# Designing a minibinder for RNA polymerase subunit RPABC2

A tyrosine stands near the start of a helix on the target, flanked by charged residues and followed by a largely nonpolar stretch. It belongs to a probable RPABC2, a subunit shared by eukaryotic DNA-directed RNA polymerases I, II and III.

Target sequence: MSSDNEAGNDSYSMSEDSNNEDLVIDYYDDLGVDNYIEEKEIKGDDRTTTRFMTKYEKARVLGTRALQISMNAPVFVPLNGMTDALEIAMAELKAGKIPFIIRRRLPNGSYEDWKVSELIVE

Starting minibinder, 93 residues: MSERERRLAERLEEILREVVEELSPYYEDPGDEEFKESFIEDLKRIPVEPAILVALLAVKFLLMMYGGEWSDETAEFIKEAIEELEELYAEAR

Predicted structure:
């Protein structure tokens, strides 16, 4: 694999690790152009969506985290001989060590932010 | 974006939409339908090579963790989609 992507003016490198803080993963981003309405965050105990991480949220979180790990991001669990990035990401998820925020946009234009660490992972 | 990258991105989206449609009988939560469209759209915002890898890893996870819940036909379809994603990734590298 070449070290430079063919799309030299694309900002690939800026999106991958510039913010080791909580990465927000958005369910509704760009589903429609009517996103011009002002969005309101529903916080804390006012949130009404499930406390369980859904299976598609889990898949998205793990795919994104495994990509980060394959690009040499710091790993937050003991490796114990693991070399596969997806396996490592799954171990991080089960340990509650993935520092991501999931944004759940609601049909009315509001959204809820859920830390991955506060969701129940089955 | 180059013609090669455009073709790869179009093929990636095509594969993912087939996966999402194939898995639709197994969605459990109200938000899962909207999540599937957002997932594909989010991948279109990053360079095509890492987008293919994220998609591949996510679909492999779904097969590994939930494939036992699917019909044999669905599981085989997803395994074929994984093979297509692996070939696409190899082409993109």
């Amino acid at each position: 694999m070449s070290s430079d992507n063919e799309a030299g003016n694309d900002s690939y490198s800026m999106s991958e690790d510039s913010n080791n803080e909580d990465l927000v993963i958005d369910y509704y981003d760009d589903l429609g152009v009517d996103n011009y309405i002002e969005e309101k965050e529903i916080k804390g105990d006012d949130r009404t969506t499930t406390r369980f991480m859904t299976k598609y949220e889990k898949a998205r979180v793990l795919g994104t985290r495994a990509l980060q790990i394959s690009m040499n991001a710091p790993v937050f669990v003991p490796l114990n001989g693991m070399t596969d990035a997806l396996e490592i990401a799954m171990a991080e998820l089960k340990a509650g060590k993935i520092p991501f925020i999931i944004r759940r946009r609601l049909p009315n234009g509001s959204y809820e932010d859920w830390k991955v660490s506060e969701l129940i992972v089955e | 974006m180059s013609e090669r990258e455009r073709r790869l991105a179009e093929r990636l989206e095509e594969i993912l939409r087939e996966v999402v449609e194939e898995l639709s009988p197994y969605y459990e939560d109200p938000g899962d339908e909207e999540f599937k469209e957002s997932f594909i759209e989010d991948l279109k915002r990053i360079p095509v090579e890492p987008a293919i890898l994220v998609a591949l890893l996510a679909v492999k996870f779904l097969l590994m963790m939930y494939g036992g819940e699917w019909s044999d036909e669905t599981a085989e379809f997803i395994k074929e989609a994984i093979e297509e994603l692996e070939e696409l990734y190899a082409e993109a590298r």

All structures and binding outcomes here come from computation, not experiment.

At the start, the binder's second helix lies against target Tyr27, Tyr56 and Arg60, while its third follows the target helix from Lys55 to Leu67. Each design makes substitutions in the best design so far and is compared with it.

## Lys36Leu

What happens when leucine replaces a lysine in the binder's second helix?

Prediction: Lys36Leu is expected to make little difference. Lysine has no lasting contact with the target, whereas leucine rests against target Tyr56. The added contact brings no clear benefit here, so the starting design stays.

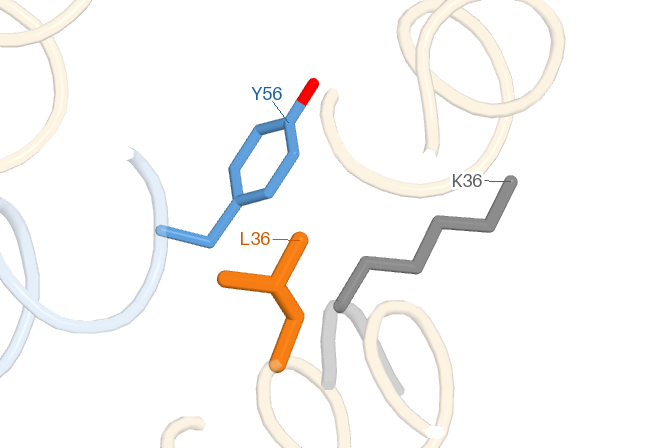
Lys36Leu, with the old side chain in gray, the new one in orange and target Tyr56 in blue. Only one of the repeated predictions is pictured each time, with dashes for its possible hydrogen bonds; only those that persist from model to model count as bonds in the text.

## Phe35Val

How does the binder fare with valine in place of the neighboring phenylalanine?

Prediction: Phe35Val leaves expected binding about level and is not kept. The ring lies against target Tyr27, Tyr56, Glu57 and Arg60, while valine only grazes Thr54, Tyr56 and Glu57. Binder Val20, Tyr27 and Met64 find new contacts, perhaps offsetting the losses.

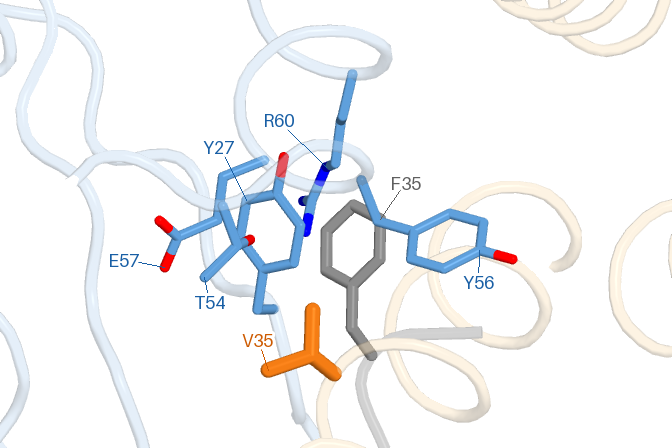
Phe35Val among target Tyr27, Thr54, Tyr56, Glu57 and Arg60.

## Tyr27Leu/Pro50Ala

What if a binder loop tyrosine becomes leucine and a third-helix proline becomes alanine?

Prediction: Tyr27Leu/Pro50Ala is predicted to bind about as well as the start. Leucine takes over the contact with target Tyr56, suggesting that a ring is optional here, while alanine has less purchase on target Leu67 than proline. Neither is carried forward.

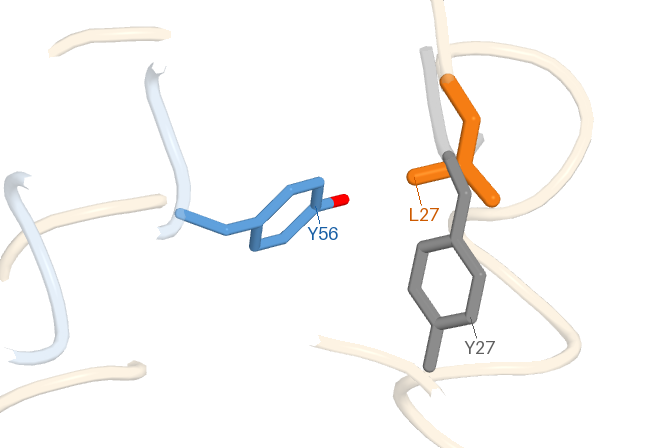
Tyr27Leu beside target Tyr56.

## Phe39Ile

What does exchanging phenylalanine for isoleucine do in the second helix?

Prediction: Phe39Ile is expected to hurt. Phenylalanine lies against target Arg60, and with isoleucine the binder cannot be placed reliably. A flat ring may suit arginine's flat charged group better than a branched chain does. Phe39 stays.

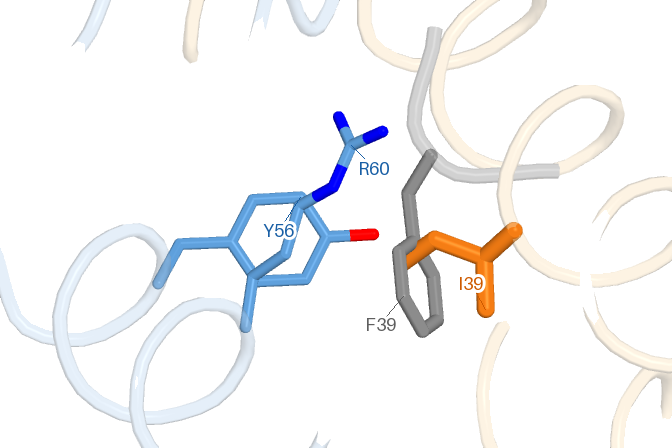
Phe39Ile with target Tyr56 and Arg60.

## Glu34Arg/Phe35Val

What comes of pairing valine at 35 with a charge reversal next door in the second helix?

Prediction: Glu34Arg/Phe35Val is predicted to bind better and becomes the best design so far. Glutamate only brushes target Tyr28 and Arg105, whereas arginine settles against Pro107. Valine again touches the target lightly. Since Phe35Val alone changes little, arginine appears to supply the gain, at least alongside valine, possibly through its longer reach.

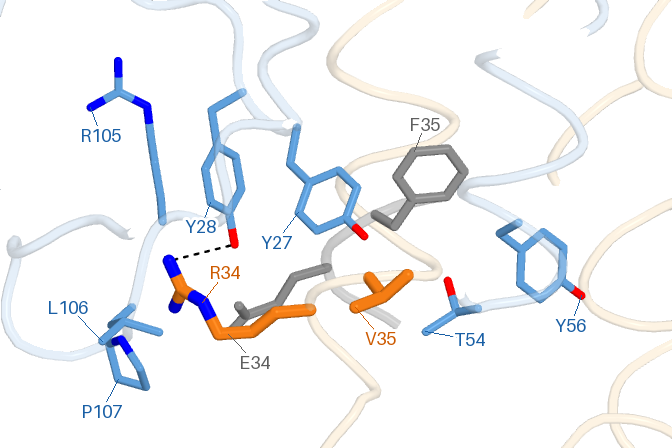
Glu34Arg/Phe35Val with target residues including Tyr28, Tyr56, Arg105 and Pro107.

## Leu62Lys

How does the third helix respond when a leucine becomes lysine?

Prediction: Leu62Lys is predicted to bind far worse and is dropped. Leucine covers target Ala59, and the lysine design has no dependable bound structure. A likely reason is the cost of burying a charge against a nonpolar methyl group.

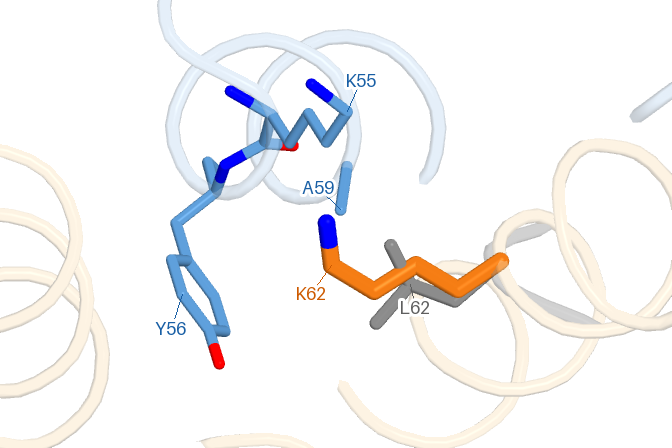
Leu62Lys laid onto the earlier design's pose, near target Lys55, Tyr56 and Ala59.

## Arg45Leu/Ala58Pro

What follows from placing leucine at 45 in the second helix and proline at 58 in the third?

Prediction: Arg45Leu/Ala58Pro is expected to hurt badly. Beforehand, arginine skims target Tyr28 and Asp29, and alanine sits against target Ala59; afterward, the binder's placement is uncertain. Proline tends to disrupt helices, making it a suspect, but the substitutions are not tested separately. Both are discarded.

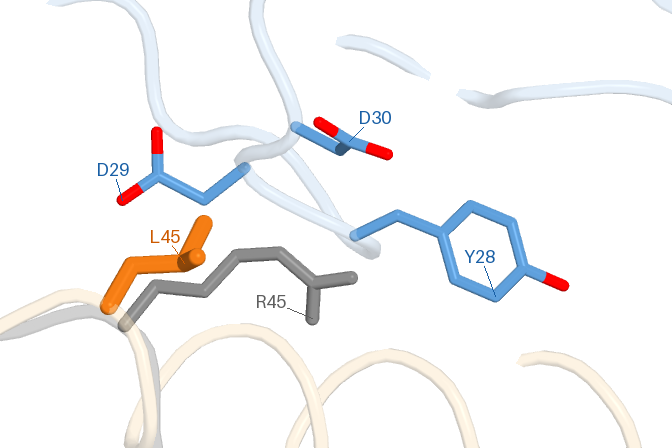
Arg45Leu laid onto the earlier design's pose, near target Tyr28, Asp29 and Asp30.

## Arg45Asn/Leu57Ser

What about two smaller polar residues, asparagine in the second helix and serine in the third?

Prediction: Arg45Asn/Leu57Ser is predicted to bind worse and is set aside. Asparagine gives up arginine's faint contacts. Leucine lies against target Ala66 and Leu67, whereas serine only grazes Gly63, Ala66 and Leu86. Lost nonpolar packing is a plausible cause, though either substitution could contribute.

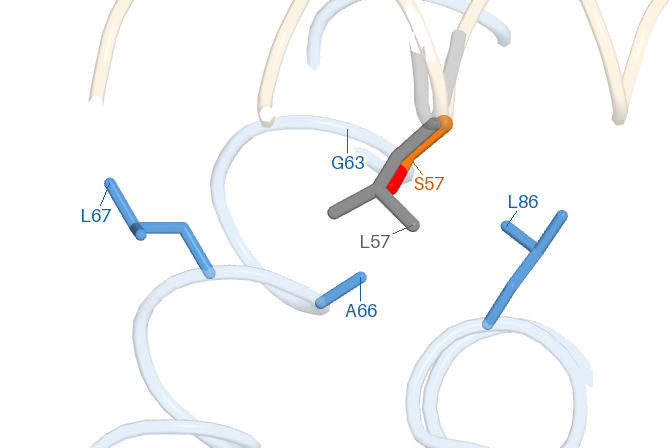
Leu57Ser with target Gly63, Ala66, Leu67 and Leu86.

## Ala58Ile

What does a larger nonpolar side chain do at position 58 of the third helix?

Prediction: Ala58Ile is expected to hurt greatly. Alanine fits against target Ala59, but no convincing complex emerges with isoleucine. The helices probably approach too closely for the extra bulk, and Ala58 is retained.

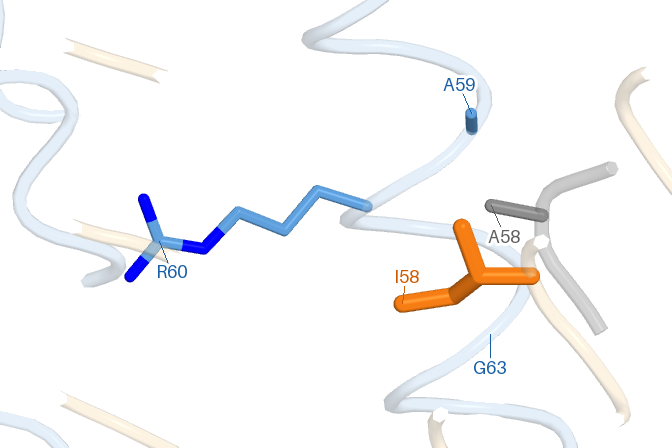
Ala58Ile facing target Ala59, Arg60 and Gly63.

## Asp42Met

What if an aspartate in the second helix becomes methionine?

Prediction: With Asp42Met, the design is predicted to bind far worse. Aspartate touches target Tyr27 and forms a salt bridge with Arg60, although it also sits near the like-charged Asp26. Methionine leaves the binding arrangement unresolved, suggesting that the bridge outweighs any repulsion. Asp42 stays.

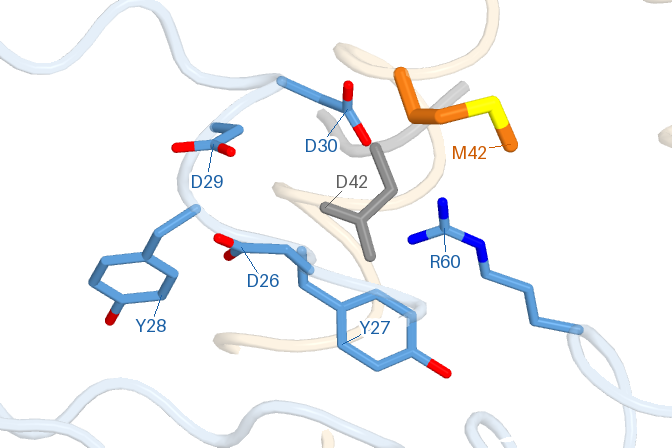
Asp42Met among target residues including Asp26, Tyr27 and Arg60.

## Asp42Glu/Leu57His

How does glutamate at that position fare alongside histidine in the third helix?

Prediction: Asp42Glu/Leu57His is expected neither to help nor to hurt, and is not adopted. Glutamate meets target Arg60 only lightly, without aspartate's salt bridge, but keeps a negative charge nearby. Histidine holds leucine's contact with target Ala66 while losing Leu67. Each may preserve enough of the original role.

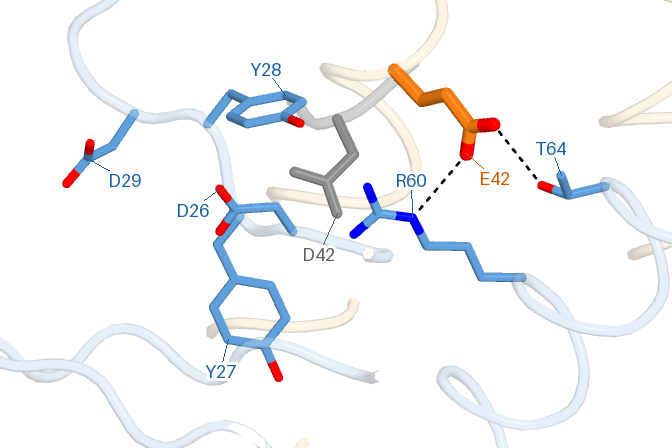
Asp42Glu with target residues including Asp26, Tyr27, Arg60 and Thr64.

## Ser38Glu

What is the effect of turning a second-helix serine into glutamate?

Prediction: Ser38Glu is predicted to bind far better, giving a new best design so far. Serine has no consistent partner, while glutamate reaches target Arg105. Length and opposite charge may both contribute, though no salt bridge is modelled. Binder Val35, Leu57 and Leu62 also gain contacts with target Thr54, Gly63 and Tyr56, respectively.

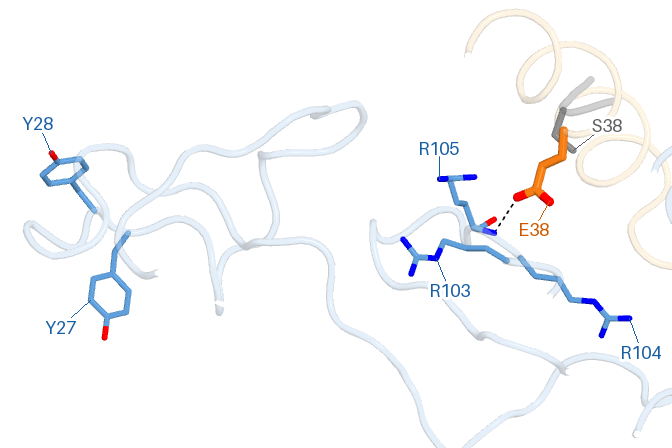
Ser38Glu with target Tyr27, Tyr28, Arg103, Arg104 and Arg105.

## Leu57Val

What happens if leucine 57 in the binder's third helix becomes valine?

Prediction: Leu57Val is expected to hurt severely and is rejected. Leucine spans target Gly63, Ala66 and Leu67; valine meets Gly63 and Leu86. The hydrogen bond from binder Tyr66 to target Lys58 also disappears. Reach toward Ala66 may matter, since leucine and histidine both rest firmly on it, whereas serine and valine do not.

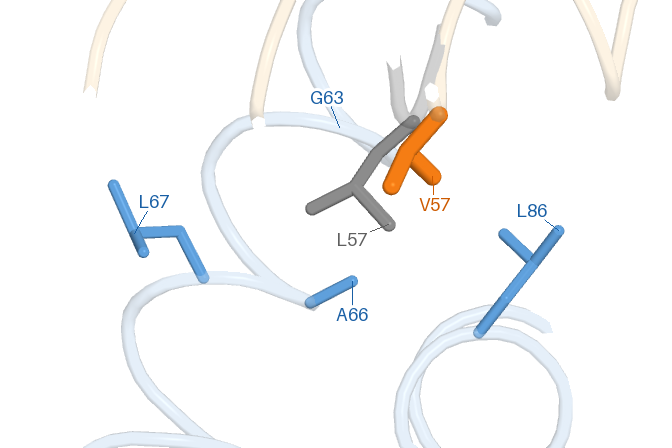
Leu57Val with target Gly63, Ala66, Leu67 and Leu86.

## Leu23Asn

How does asparagine compare with leucine in the binder's first helix?

Prediction: Leu23Asn is predicted to bind much worse. Leucine hardly reaches target Tyr56, while asparagine forms hydrogen bonds with Lys55 and Tyr56, so the contacts do not explain the result. Leucine may support the binder's own fold, and it stays.

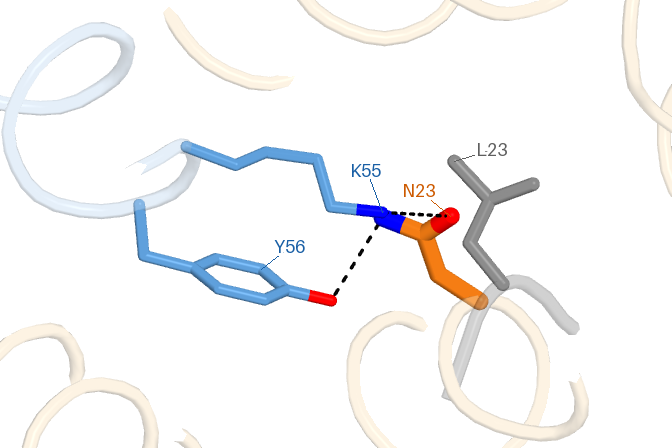
Leu23Asn beside target Lys55 and Tyr56.

## Lys36Leu with Arg34, Val35 and Glu38

What does leucine at 36 do now that its second-helix neighbors have changed?

Prediction: This time Lys36Leu is expected to help, and it is carried forward. Both side chains lie against target Tyr56, but the binder shifts. Its Asp32 regains Tyr56 and its Glu69 forms a salt bridge with target Lys55, while its Val20, Tyr27 and Val35 give up contacts. A substitution's value evidently depends on its surroundings.

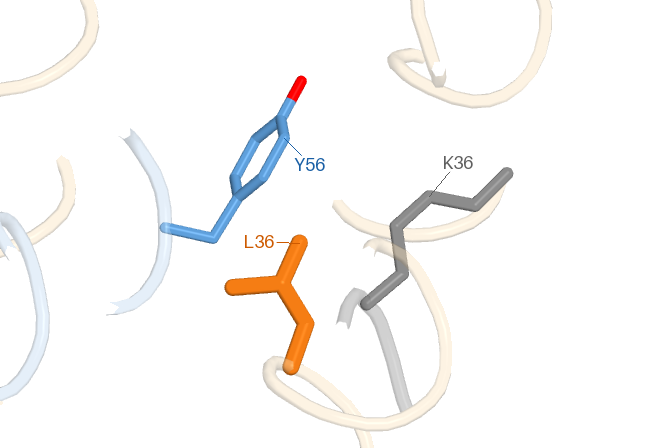
Lys36Leu beside target Tyr56.

## Tyr66Met

What if methionine takes the place of a third-helix tyrosine?

Prediction: Tyr66Met is predicted to bind far worse and is not kept. Tyrosine leans on target Lys55 and hydrogen-bonds to Lys58. Methionine touches Lys55 and Tyr56 but has no hydroxyl, so the missing hydrogen bond is a likely cause.

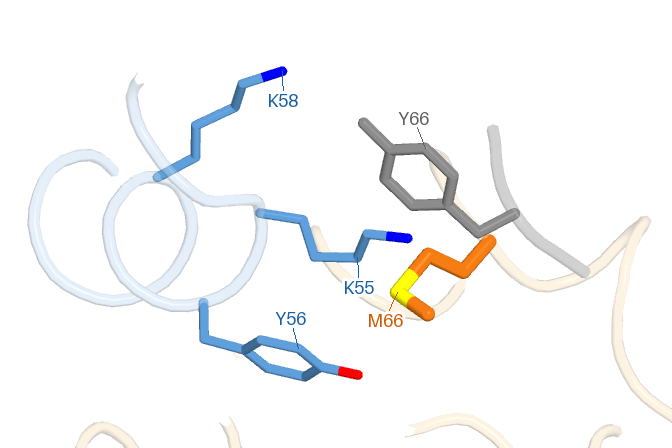
Tyr66Met with target Lys55, Tyr56 and Lys58.

## Val54Asn

What results from changing a third-helix valine to asparagine?

Prediction: Val54Asn is expected to help and is kept. Valine rests against target Gly63, Thr64 and Leu67. Asparagine keeps the Leu67 contact and hydrogen-bonds to both the side chain and backbone of Thr64, which probably repays the cost of placing a polar group here. Binder Leu57 also regains target Leu67.

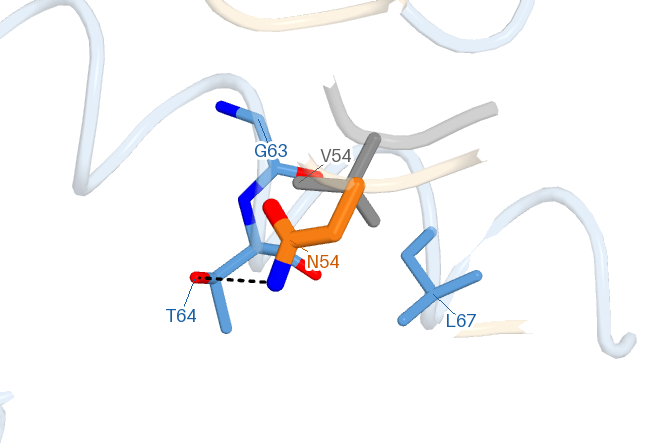
Val54Asn with target Gly63, Thr64 and Leu67.

## Glu34Arg/Phe35Val/Lys36Leu/Ser38Glu/Val54Asn

The best design overall carries these substitutions and is predicted to bind far better than the start, with a confidently modelled interface.

Final sequence: MSERERRLAERLEEILREVVEELSPYYEDPGDERVLEEFIEDLKRIPVEPAILNALLAVKFLLMMYGGEWSDETAEFIKEAIEELEELYAEAR

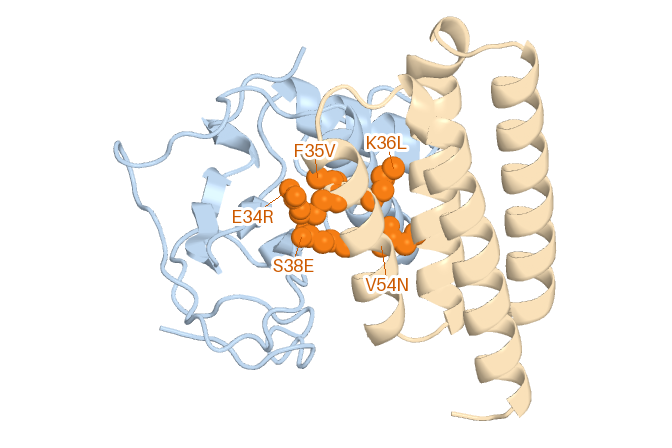
The final complex, with the target in pale blue, the binder in pale orange and side chains that differ from the start as orange spheres.

## What this target wants from a binder

Along the binder's third helix, the predictions favor a close fit: small Ala58 and nonpolar Leu62 against target Ala59, and a residue at 57 long enough to reach target Ala66. Binder Phe61, never varied, lies against target Leu62, Leu86 and Met90. Polar groups are favored at specific places, with binder Asn54 bonding to target Thr64 and binder Tyr66 to target Lys58.

In the second helix, they favor aromatic Phe39 and an acidic residue at 42 beside target Arg60. Glutamate suits position 38, where the final model has it hydrogen-bonding to the backbone of target Tyr27 and Tyr28. Binder Arg34 is favored alongside Val35, although it has no firm target contact in the final model. With these neighbors in place, leucine at 36 suits target Tyr56.

The predictions argue against bulk at binder position 58, positive charge at 62, short side chains at 57, and removing the ring at 39, the acid at 42 or the tyrosine at 66. They also favor keeping Leu23, where even new hydrogen bonds to the target come with much worse expected binding.